# Varying a minibinder against a halobacterial DUF7344 protein

The target was a DUF7344 domain-containing protein from Halobacteria.

Target sequence: MDHQQQTNPDTTNELLTLLSDEYRRATIAYFRDSSESVSSLEDIADELCEEDQSEADRIAVQLHHSILPRLADSGVVNYDTKTNTAQYRGHSELEAMLDGIQHASQ

Starting minibinder: LSRRAARRLRRARRNPRRGLRAAAGRIIFLMEQGPEAVTESQMRELEEEVELLRELKRRNPDDPEGRAVVERIERDFERFRAAWRALRA

In silico complex, binder last:
Amino acid sequence: MDHQQQTNPDTTNELLTLLSDEYRRATIAYFRDSSESVSSLEDIADELCEEDQSEADRIAVQLHHSILPRLADSGVVNYDTKTNTAQYRGHSELEAMLDGIQHASQ
Amino acid sequence: LSRRAARRLRRARRNPRRGLRAAAGRIIFLMEQGPEAVTESQMRELEEEVELLRELKRRNPDDPEGRAVVERIERDFERFRAAWRALRA
């Protein structure tokens, strides 16, 4: 089975655009670091706020309306709006790009 | 409890309605995949989540709506677990 996915300029630009948002990056990092396959948007919001409960509800709204739908459109997560639950699917090229961004910002 | 489950429980104690909603969502999401699709690791996650709901029920005796939600999920989970075990017999 070949895991090699040819990346063309349009796909690369879409992935870089996906990674341009701090919260989309943080959400991907959340799933990768926690090894959690399934999380509620409340779980994600709590982690992104770093214990700031006053912001958790606001971030949860952004997750529901913007962050998770955008990641779902790109196949990175499955997002079920009936249960407000996200399942991480992963995306190897995206994760490699994210690692490169984090490395360059050191 | 795992470290993840303990953290979720601590957060749920501070905001029981939010914690109940989050745990219920995760449980329903996994059960809706069907017993054939749920792995042993995911079954352990389900068991942890249901135990979190049981703890929230115990700690909030004055919440009949929350109690009813937890009890419905408990019944559904017991049927789901039985079906899951039967497939692996």

All structures and effects of sequence changes described here were predicted by computation, and none was measured.

## A22T

A22T was expected to strengthen the complex with the target. In the binder's second helix, A22 had only grazed target S40, E42 and D43, whereas threonine settled against S40 and E42. Its extra bulk and hydroxyl plausibly suited this polar patch.

Other contacts shifted too, so the gain may not have been purely local. Binder R4 moved from target E36 to Y30, and binder E45 came to rest against E36. Binder R26 traded its interactions with target S40 and D43 for a hydrogen bond to the V38 backbone. The variant became the incumbent, the best design so far and the basis for further changes.

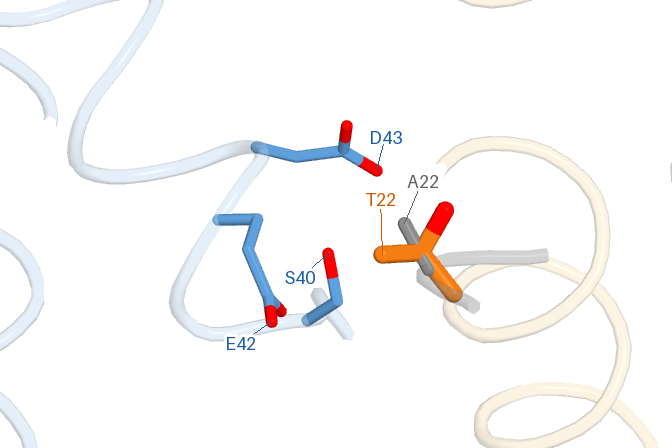
A22T beside target S40, E42 and D43, with the old side chain in gray, the new one in orange and target residues in blue. Here and below, any dashes link polar atoms that lie close in one sampled model; some don't hold up in repeat predictions, and the text doesn't count them.

## T22G and E45Y

T22G with E45Y weakened predicted binding. Binder T22 had rested against target S40 and E42, and E45, in the third helix, against the target loop residue E36. The variant could not be placed reliably, leaving its new contacts unknown. Glycine removes a side chain and tends to destabilize helices, while tyrosine adds a bulky ring. Either could have been responsible, and neither was kept.

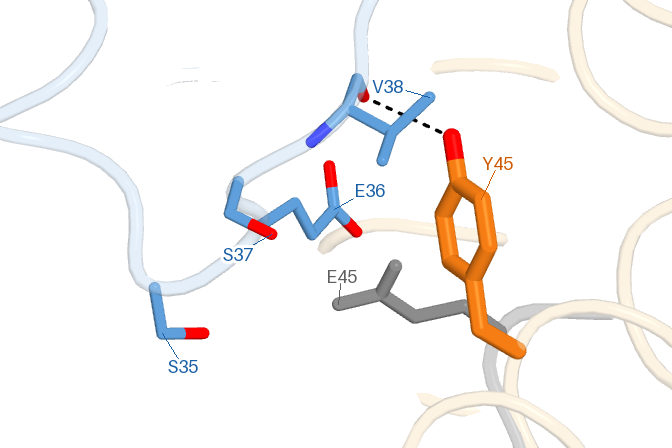
E45Y beside target S35, E36, S37 and V38.

## I28V and F29A

Following I28V and F29A, predicted binding was greatly reduced. In the incumbent's second helix, I28 touched target T83, and F29 lay across V38, D80, T85 and Q87 on the target's strands. Both changes shrank hydrophobic side chains, and no dependable binding arrangement emerged. Losing the ring was a likely cause, although this pair could not separate it from the shortening at position 28. The incumbent stayed.

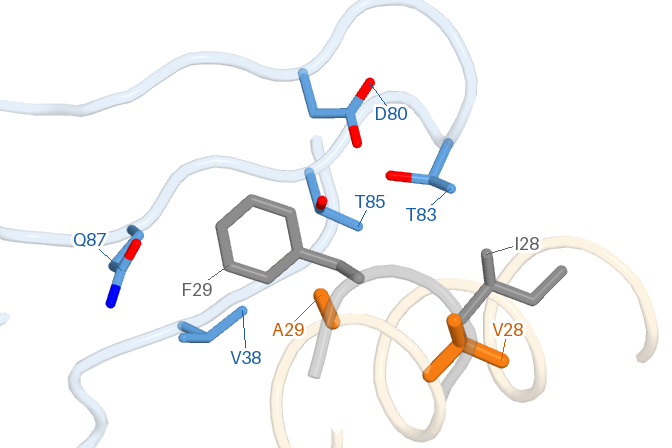
F29A and I28V with target V38, D80, T83, T85 and Q87.

## F29H

Carrying F29H, the binder was predicted to bind far worse than the incumbent. This time the loss could be assigned to position 29 alone, although the variant's placement was uncertain. Histidine retains a flat ring but is smaller and more polar than phenylalanine. The surface around target V38 and T85 apparently needed a greasier partner, so F29 remained.

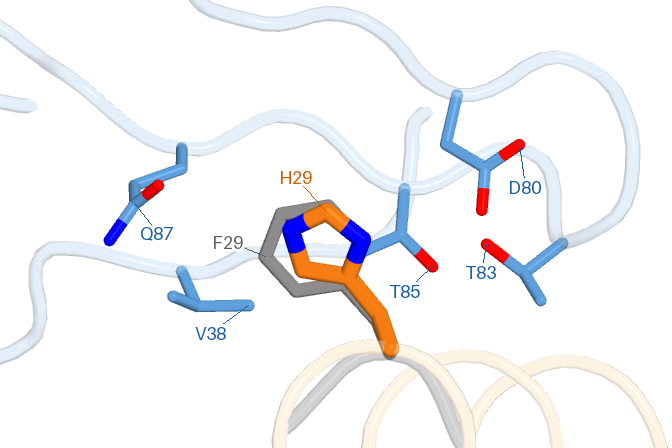
F29H laid onto the earlier design's pose, with target V38, D80, T83, T85 and Q87.

## E32D and E45Q

E32D with E45Q was expected to weaken the complex severely. Binder E32 had occupied a mixed environment, forming a salt bridge with target K82 while sitting near the like-charged D80. Aspartate kept that charge on a shorter arm and is less favorable in a helix. Glutamine removed the charge from binder position 45, beside target E36. These chemically modest changes left no trustworthy model of the interface, and the old contacts did not explain so large a loss. Both were dropped.

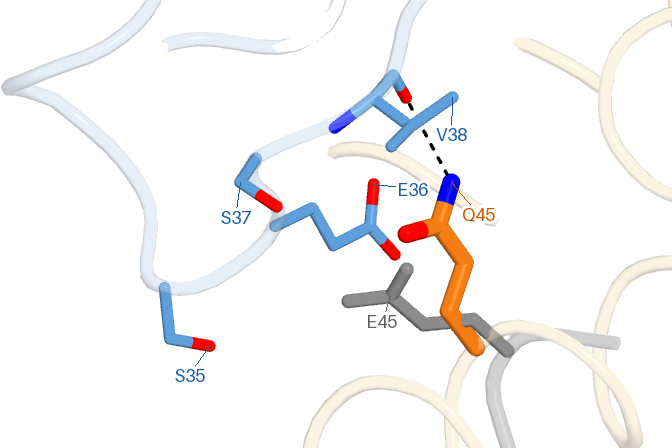
E45Q beside target S35, E36, S37 and V38.

## G25N and R26Q

Together, G25N and R26Q weakened predicted binding. Binder G25 had lightly brushed target T83 and T85, while R26 hydrogen-bonded to the V38 backbone and leaned against S39. The new contacts could not be established. Asparagine may have crowded the close approach that glycine allowed, or glutamine may have lacked arginine's reach and charge. The incumbent was retained.

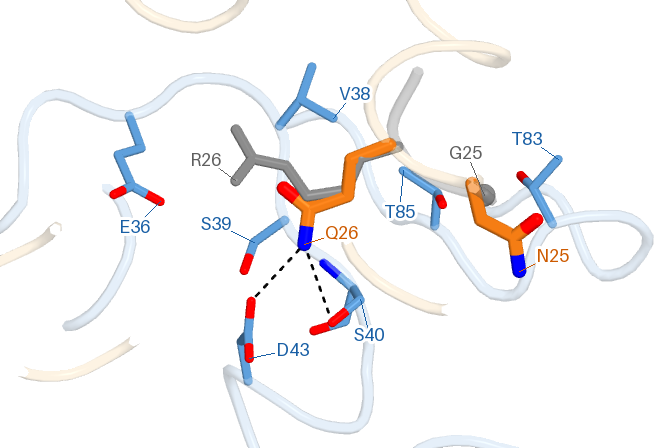
R26Q and G25N with target E36, V38, S39, S40, D43, T83 and T85.

## F29V

Following F29V, predicted binding fell sharply, and the binder had no well-defined position on the target. Valine is hydrophobic, but it is too short to span target V38, D80, T85 and Q87 as phenylalanine had, and it favors helices less. Taken with the histidine result, this suggested that the site required both breadth and nonpolar character. F29 was kept.

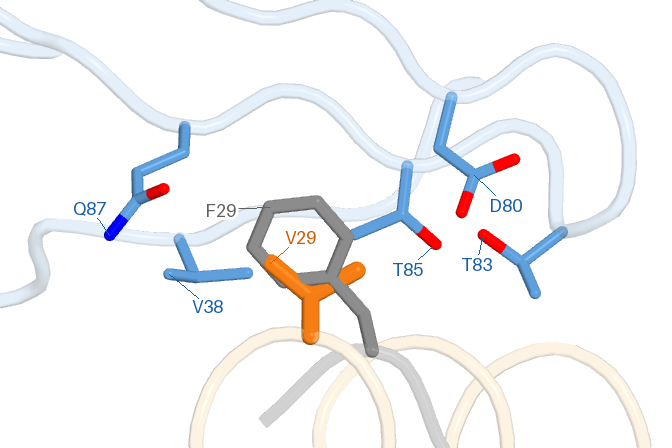
F29V with target V38, D80, T83, T85 and Q87.

## E32N

Carrying E32N, the binder was predicted to bind about as well as the incumbent. Asparagine made no persistent contact with the target, giving up both the salt bridge to K82 and the unfavorable proximity to D80. The two effects may have roughly cancelled, which illustrates why a salt bridge should be judged together with its neighboring charges. The change was not adopted.

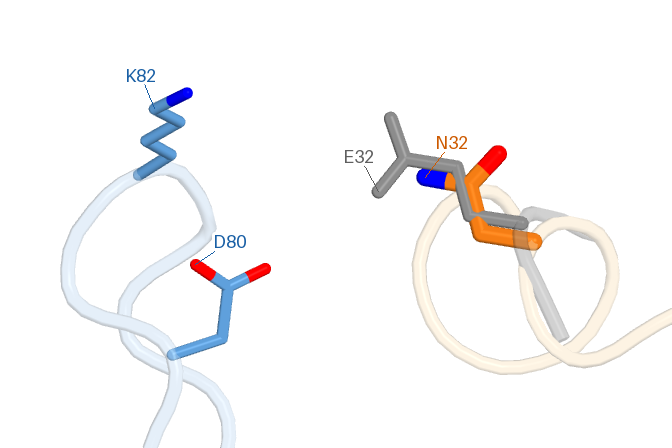
E32N near target D80 and K82.

## R7D

R7D was expected to weaken the complex. In the binder's first helix, R7 had lain against target E47 and formed a salt bridge with it. Aspartate replaced a long positive side chain with a short negative one, probably turning attraction into repulsion, though the modelled complex was too uncertain to show this. R7 stayed.

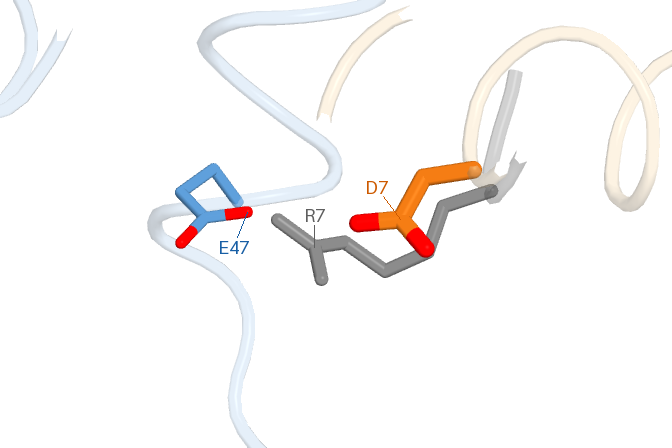
R7D near target E47.

## T22V and S41R

T22V with S41R greatly weakened predicted binding and yielded no reliable placement. Valine has nearly the shape of threonine but offers no hydroxyl to target S40 and E42. Binder S41, in the third helix, had made no lasting target contact, and arginine introduced bulk and charge there. A need for polarity at position 22 was plausible, but the second change prevented a firm conclusion. Neither was carried forward.

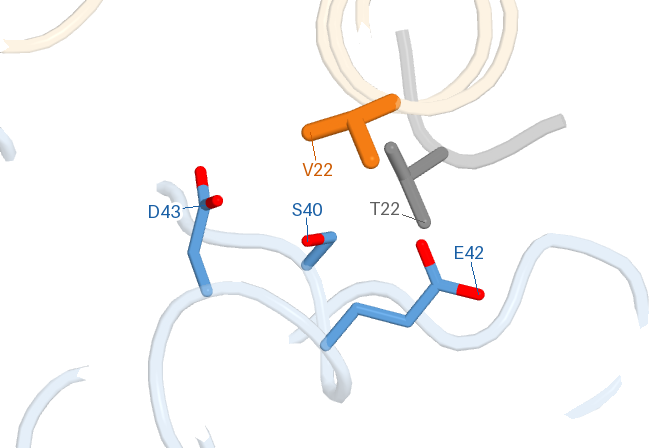
T22V beside target S40, E42 and D43.

## R18Y

Following R18Y, predicted binding was much reduced. From the binder's second helix, R18 had run alongside target E42 to form a salt bridge with D46. Tyrosine's orientation at the interface remained unresolved, but a stiff, neutral ring cannot supply that charge pairing. This acidic target helix appeared to favor a flexible, positive partner, and R18 was retained.

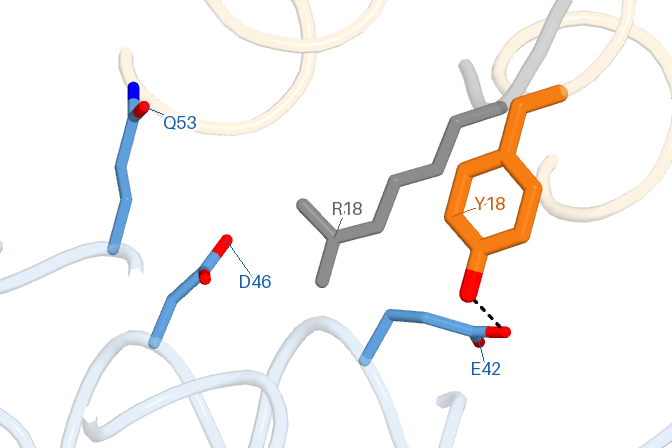
R18Y with target E42, D46 and Q53.

## T22L and R26E

Carrying T22L and R26E, the binder was predicted to bind far worse than the incumbent, with no credible bound arrangement. Leucine put a larger, nonpolar group where threonine had met target S40 and E42. Glutamate could not donate R26's hydrogen bond to the target V38 backbone, and it brought negative charge to an already acidic surface. Either problem could have sufficed, and both changes were discarded.

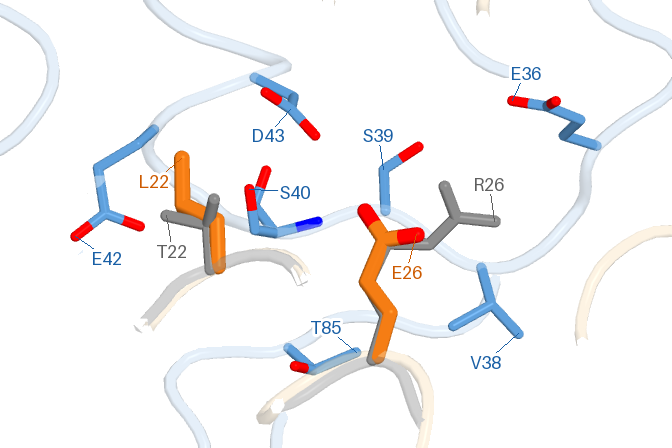
R26E and T22L laid onto the earlier design's pose, with target E36, V38, S39, S40, E42, D43 and T85.

## E32Q and Q42E

E32Q with Q42E was expected to strengthen the complex. Binder Q32 only skimmed target D80, with neither the former charge conflict nor the salt bridge to K82. Position 42, in the binder's third helix, stayed in faint contact with target S37 and Q87.

Removing the charge alone had not helped in E32N. Glutamine's greater length or better helix propensity may have mattered, or the benefit may have come from Q42E. Both changes entered the new incumbent.

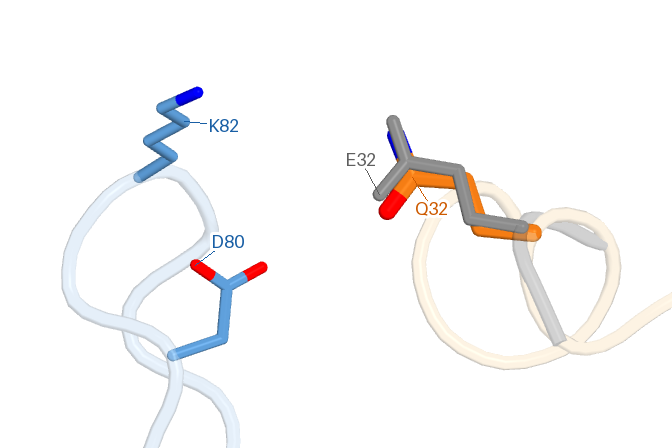
E32Q near target D80 and K82.

## R4W and R26N

R4W with R26N markedly weakened predicted binding. In the updated incumbent, R4 nestled against target Y30, S34 and E47, hydrogen-bonding to S34 and the Y30 backbone. Binder R26 formed a salt bridge with target E36, lay against V38 and hydrogen-bonded to its backbone. The variant's contacts were indeterminate, but neither bulky tryptophan nor short asparagine was likely to reproduce arginine's charged, far-reaching interactions. Their separate costs were unknown, and both arginines stayed.

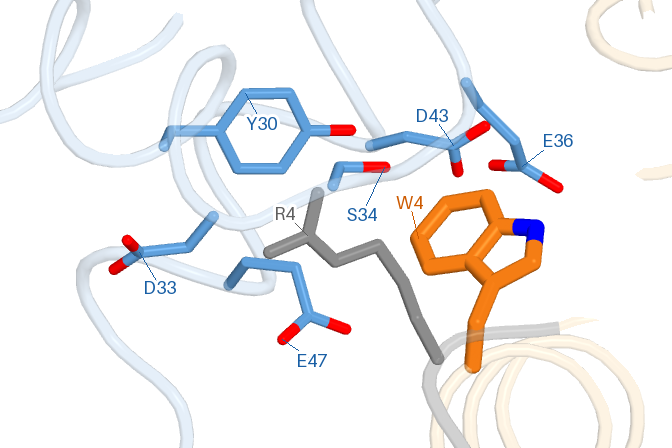
R4W laid onto the earlier design's pose, with target Y30, D33, S34, E36, D43 and E47.

## F29R and E48I

Following F29R and E48I, predicted binding dropped steeply, and no convincing complex formed in the model. Isoleucine removed a negative charge from the binder's third helix near target E36, which might have seemed helpful. Arginine, however, replaced the ring lying over target V38, D80, T85 and Q87. The earlier single changes at position 29 made this the likelier culprit, though E48I was never tested alone. The incumbent stood.

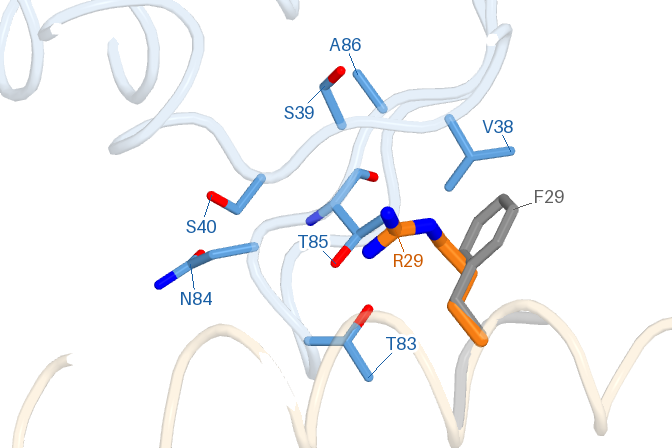
F29R laid onto the earlier design's pose, with target V38, S39, S40, T83, N84, T85 and A86.

## R11D and G25Y

Carrying R11D and G25Y, the binder was predicted to bind far worse than the incumbent. R11, in the first helix, had formed salt bridges with target D46 and E47, which aspartate would be expected to repel. Tyrosine added a large ring where binder G25 had just cleared target T83 and T85. The variant could not be positioned with any certainty, so repulsion and crowding both remained possible causes. Neither change was kept.

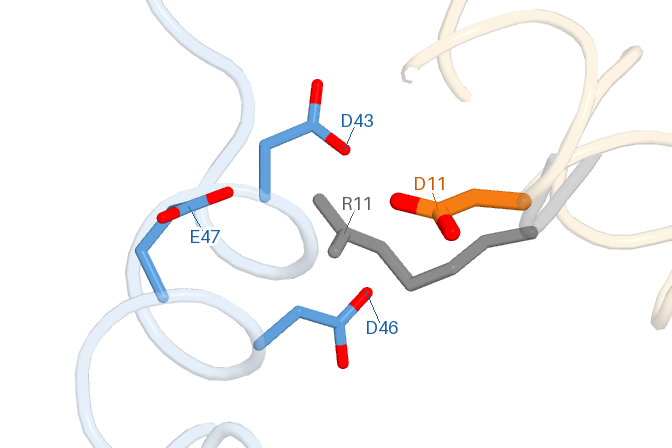
R11D laid onto the earlier design's pose, with target D43, D46 and E47.

## A12L

A12L was expected to strengthen the complex. In the binder's first helix, A12 had made no stable target contact, and leucine reached just far enough to graze target D43. Elsewhere, binder T22 gained a hydrogen bond to target E42, while binder E45 acquired an unfavorable charge pairing with target E36. Binder R4 lost its contacts with target S34, and R8 lost a salt bridge to E36.

Leucine may have subtly reseated the helices, but this mixed exchange did not clearly explain the gain. The variant became the incumbent.

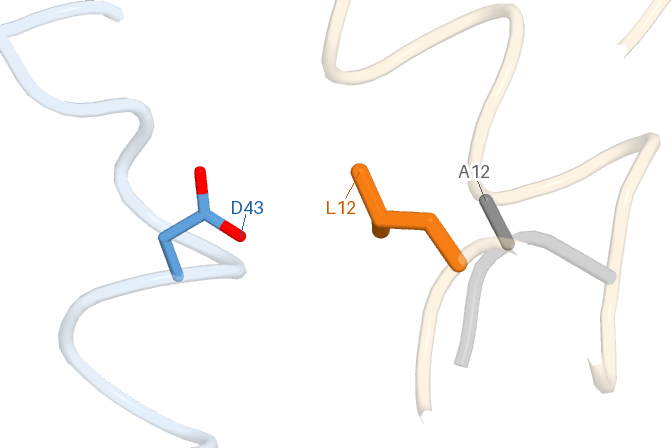
A12L near target D43.

## I27A and R58E

I27A with R58E improved predicted binding. Neither position, in the binder's second and third helices respectively, made sustained contact with the target before or after. The contacts therefore offered no explanation. An indirect effect on helix packing or internal charge balance was possible, and neither change could be credited alone. Both were carried forward.

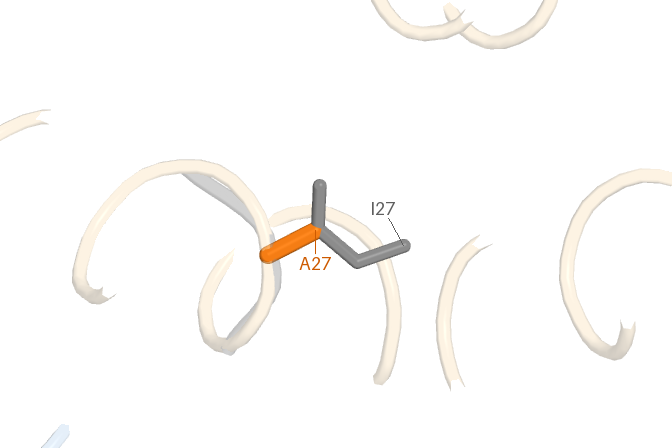
I27A, with no target residue close enough to be drawn.

## The resulting design

The best design overall combined A12L, A22T, I27A, E32Q, Q42E and R58E. It was predicted to bind far better than the starting minibinder, and its interface was modelled with confidence.

Final sequence: LSRRAARRLRRLRRNPRRGLRTAAGRAIFLMQQGPEAVTESEMRELEEEVELLRELKERNPDDPEGRAVVERIERDFERFRAAWRALRA

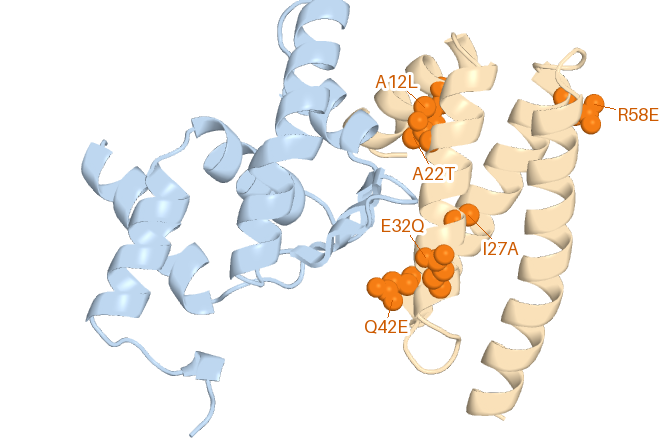
The whole final complex, with the target in pale blue, the binder in pale orange and side chains that differ from the start as orange spheres.

## What this target wants from a binder

The predictions favored a large hydrophobic ring at binder position 29, covering target V38, D80, T85 and Q87. In the final model it was flanked by binder I28 against target T83, L30 against V38, and Q33 hydrogen-bonding to Q87, though these neighbors were not tested individually.

They also favored long, positive side chains facing the target's acidic residues. Binder R7, R8, R11 and R18 formed salt bridges along target D43, D46 and E47, with single changes supporting the importance of R7 and R18. Binder R4 engaged target Y30, and R26 linked E36 with the V38 backbone.

Threonine was preferred at binder position 22, where it ultimately hydrogen-bonded to target E42. More tentatively, the predictions favored glycine at position 25 and glutamine at 32, the latter together with glutamate at 42. Leucine at 12 and the I27A and R58E pair showed that positions at or beyond the interface's edge could also help.

The changes to avoid, on these predictions, were smaller or more polar replacements for F29 and the loss or reversal of charge at the interface arginines. Bulk at position 25 and nonpolar replacements for T22 were also suspect, although each was tried only alongside another change.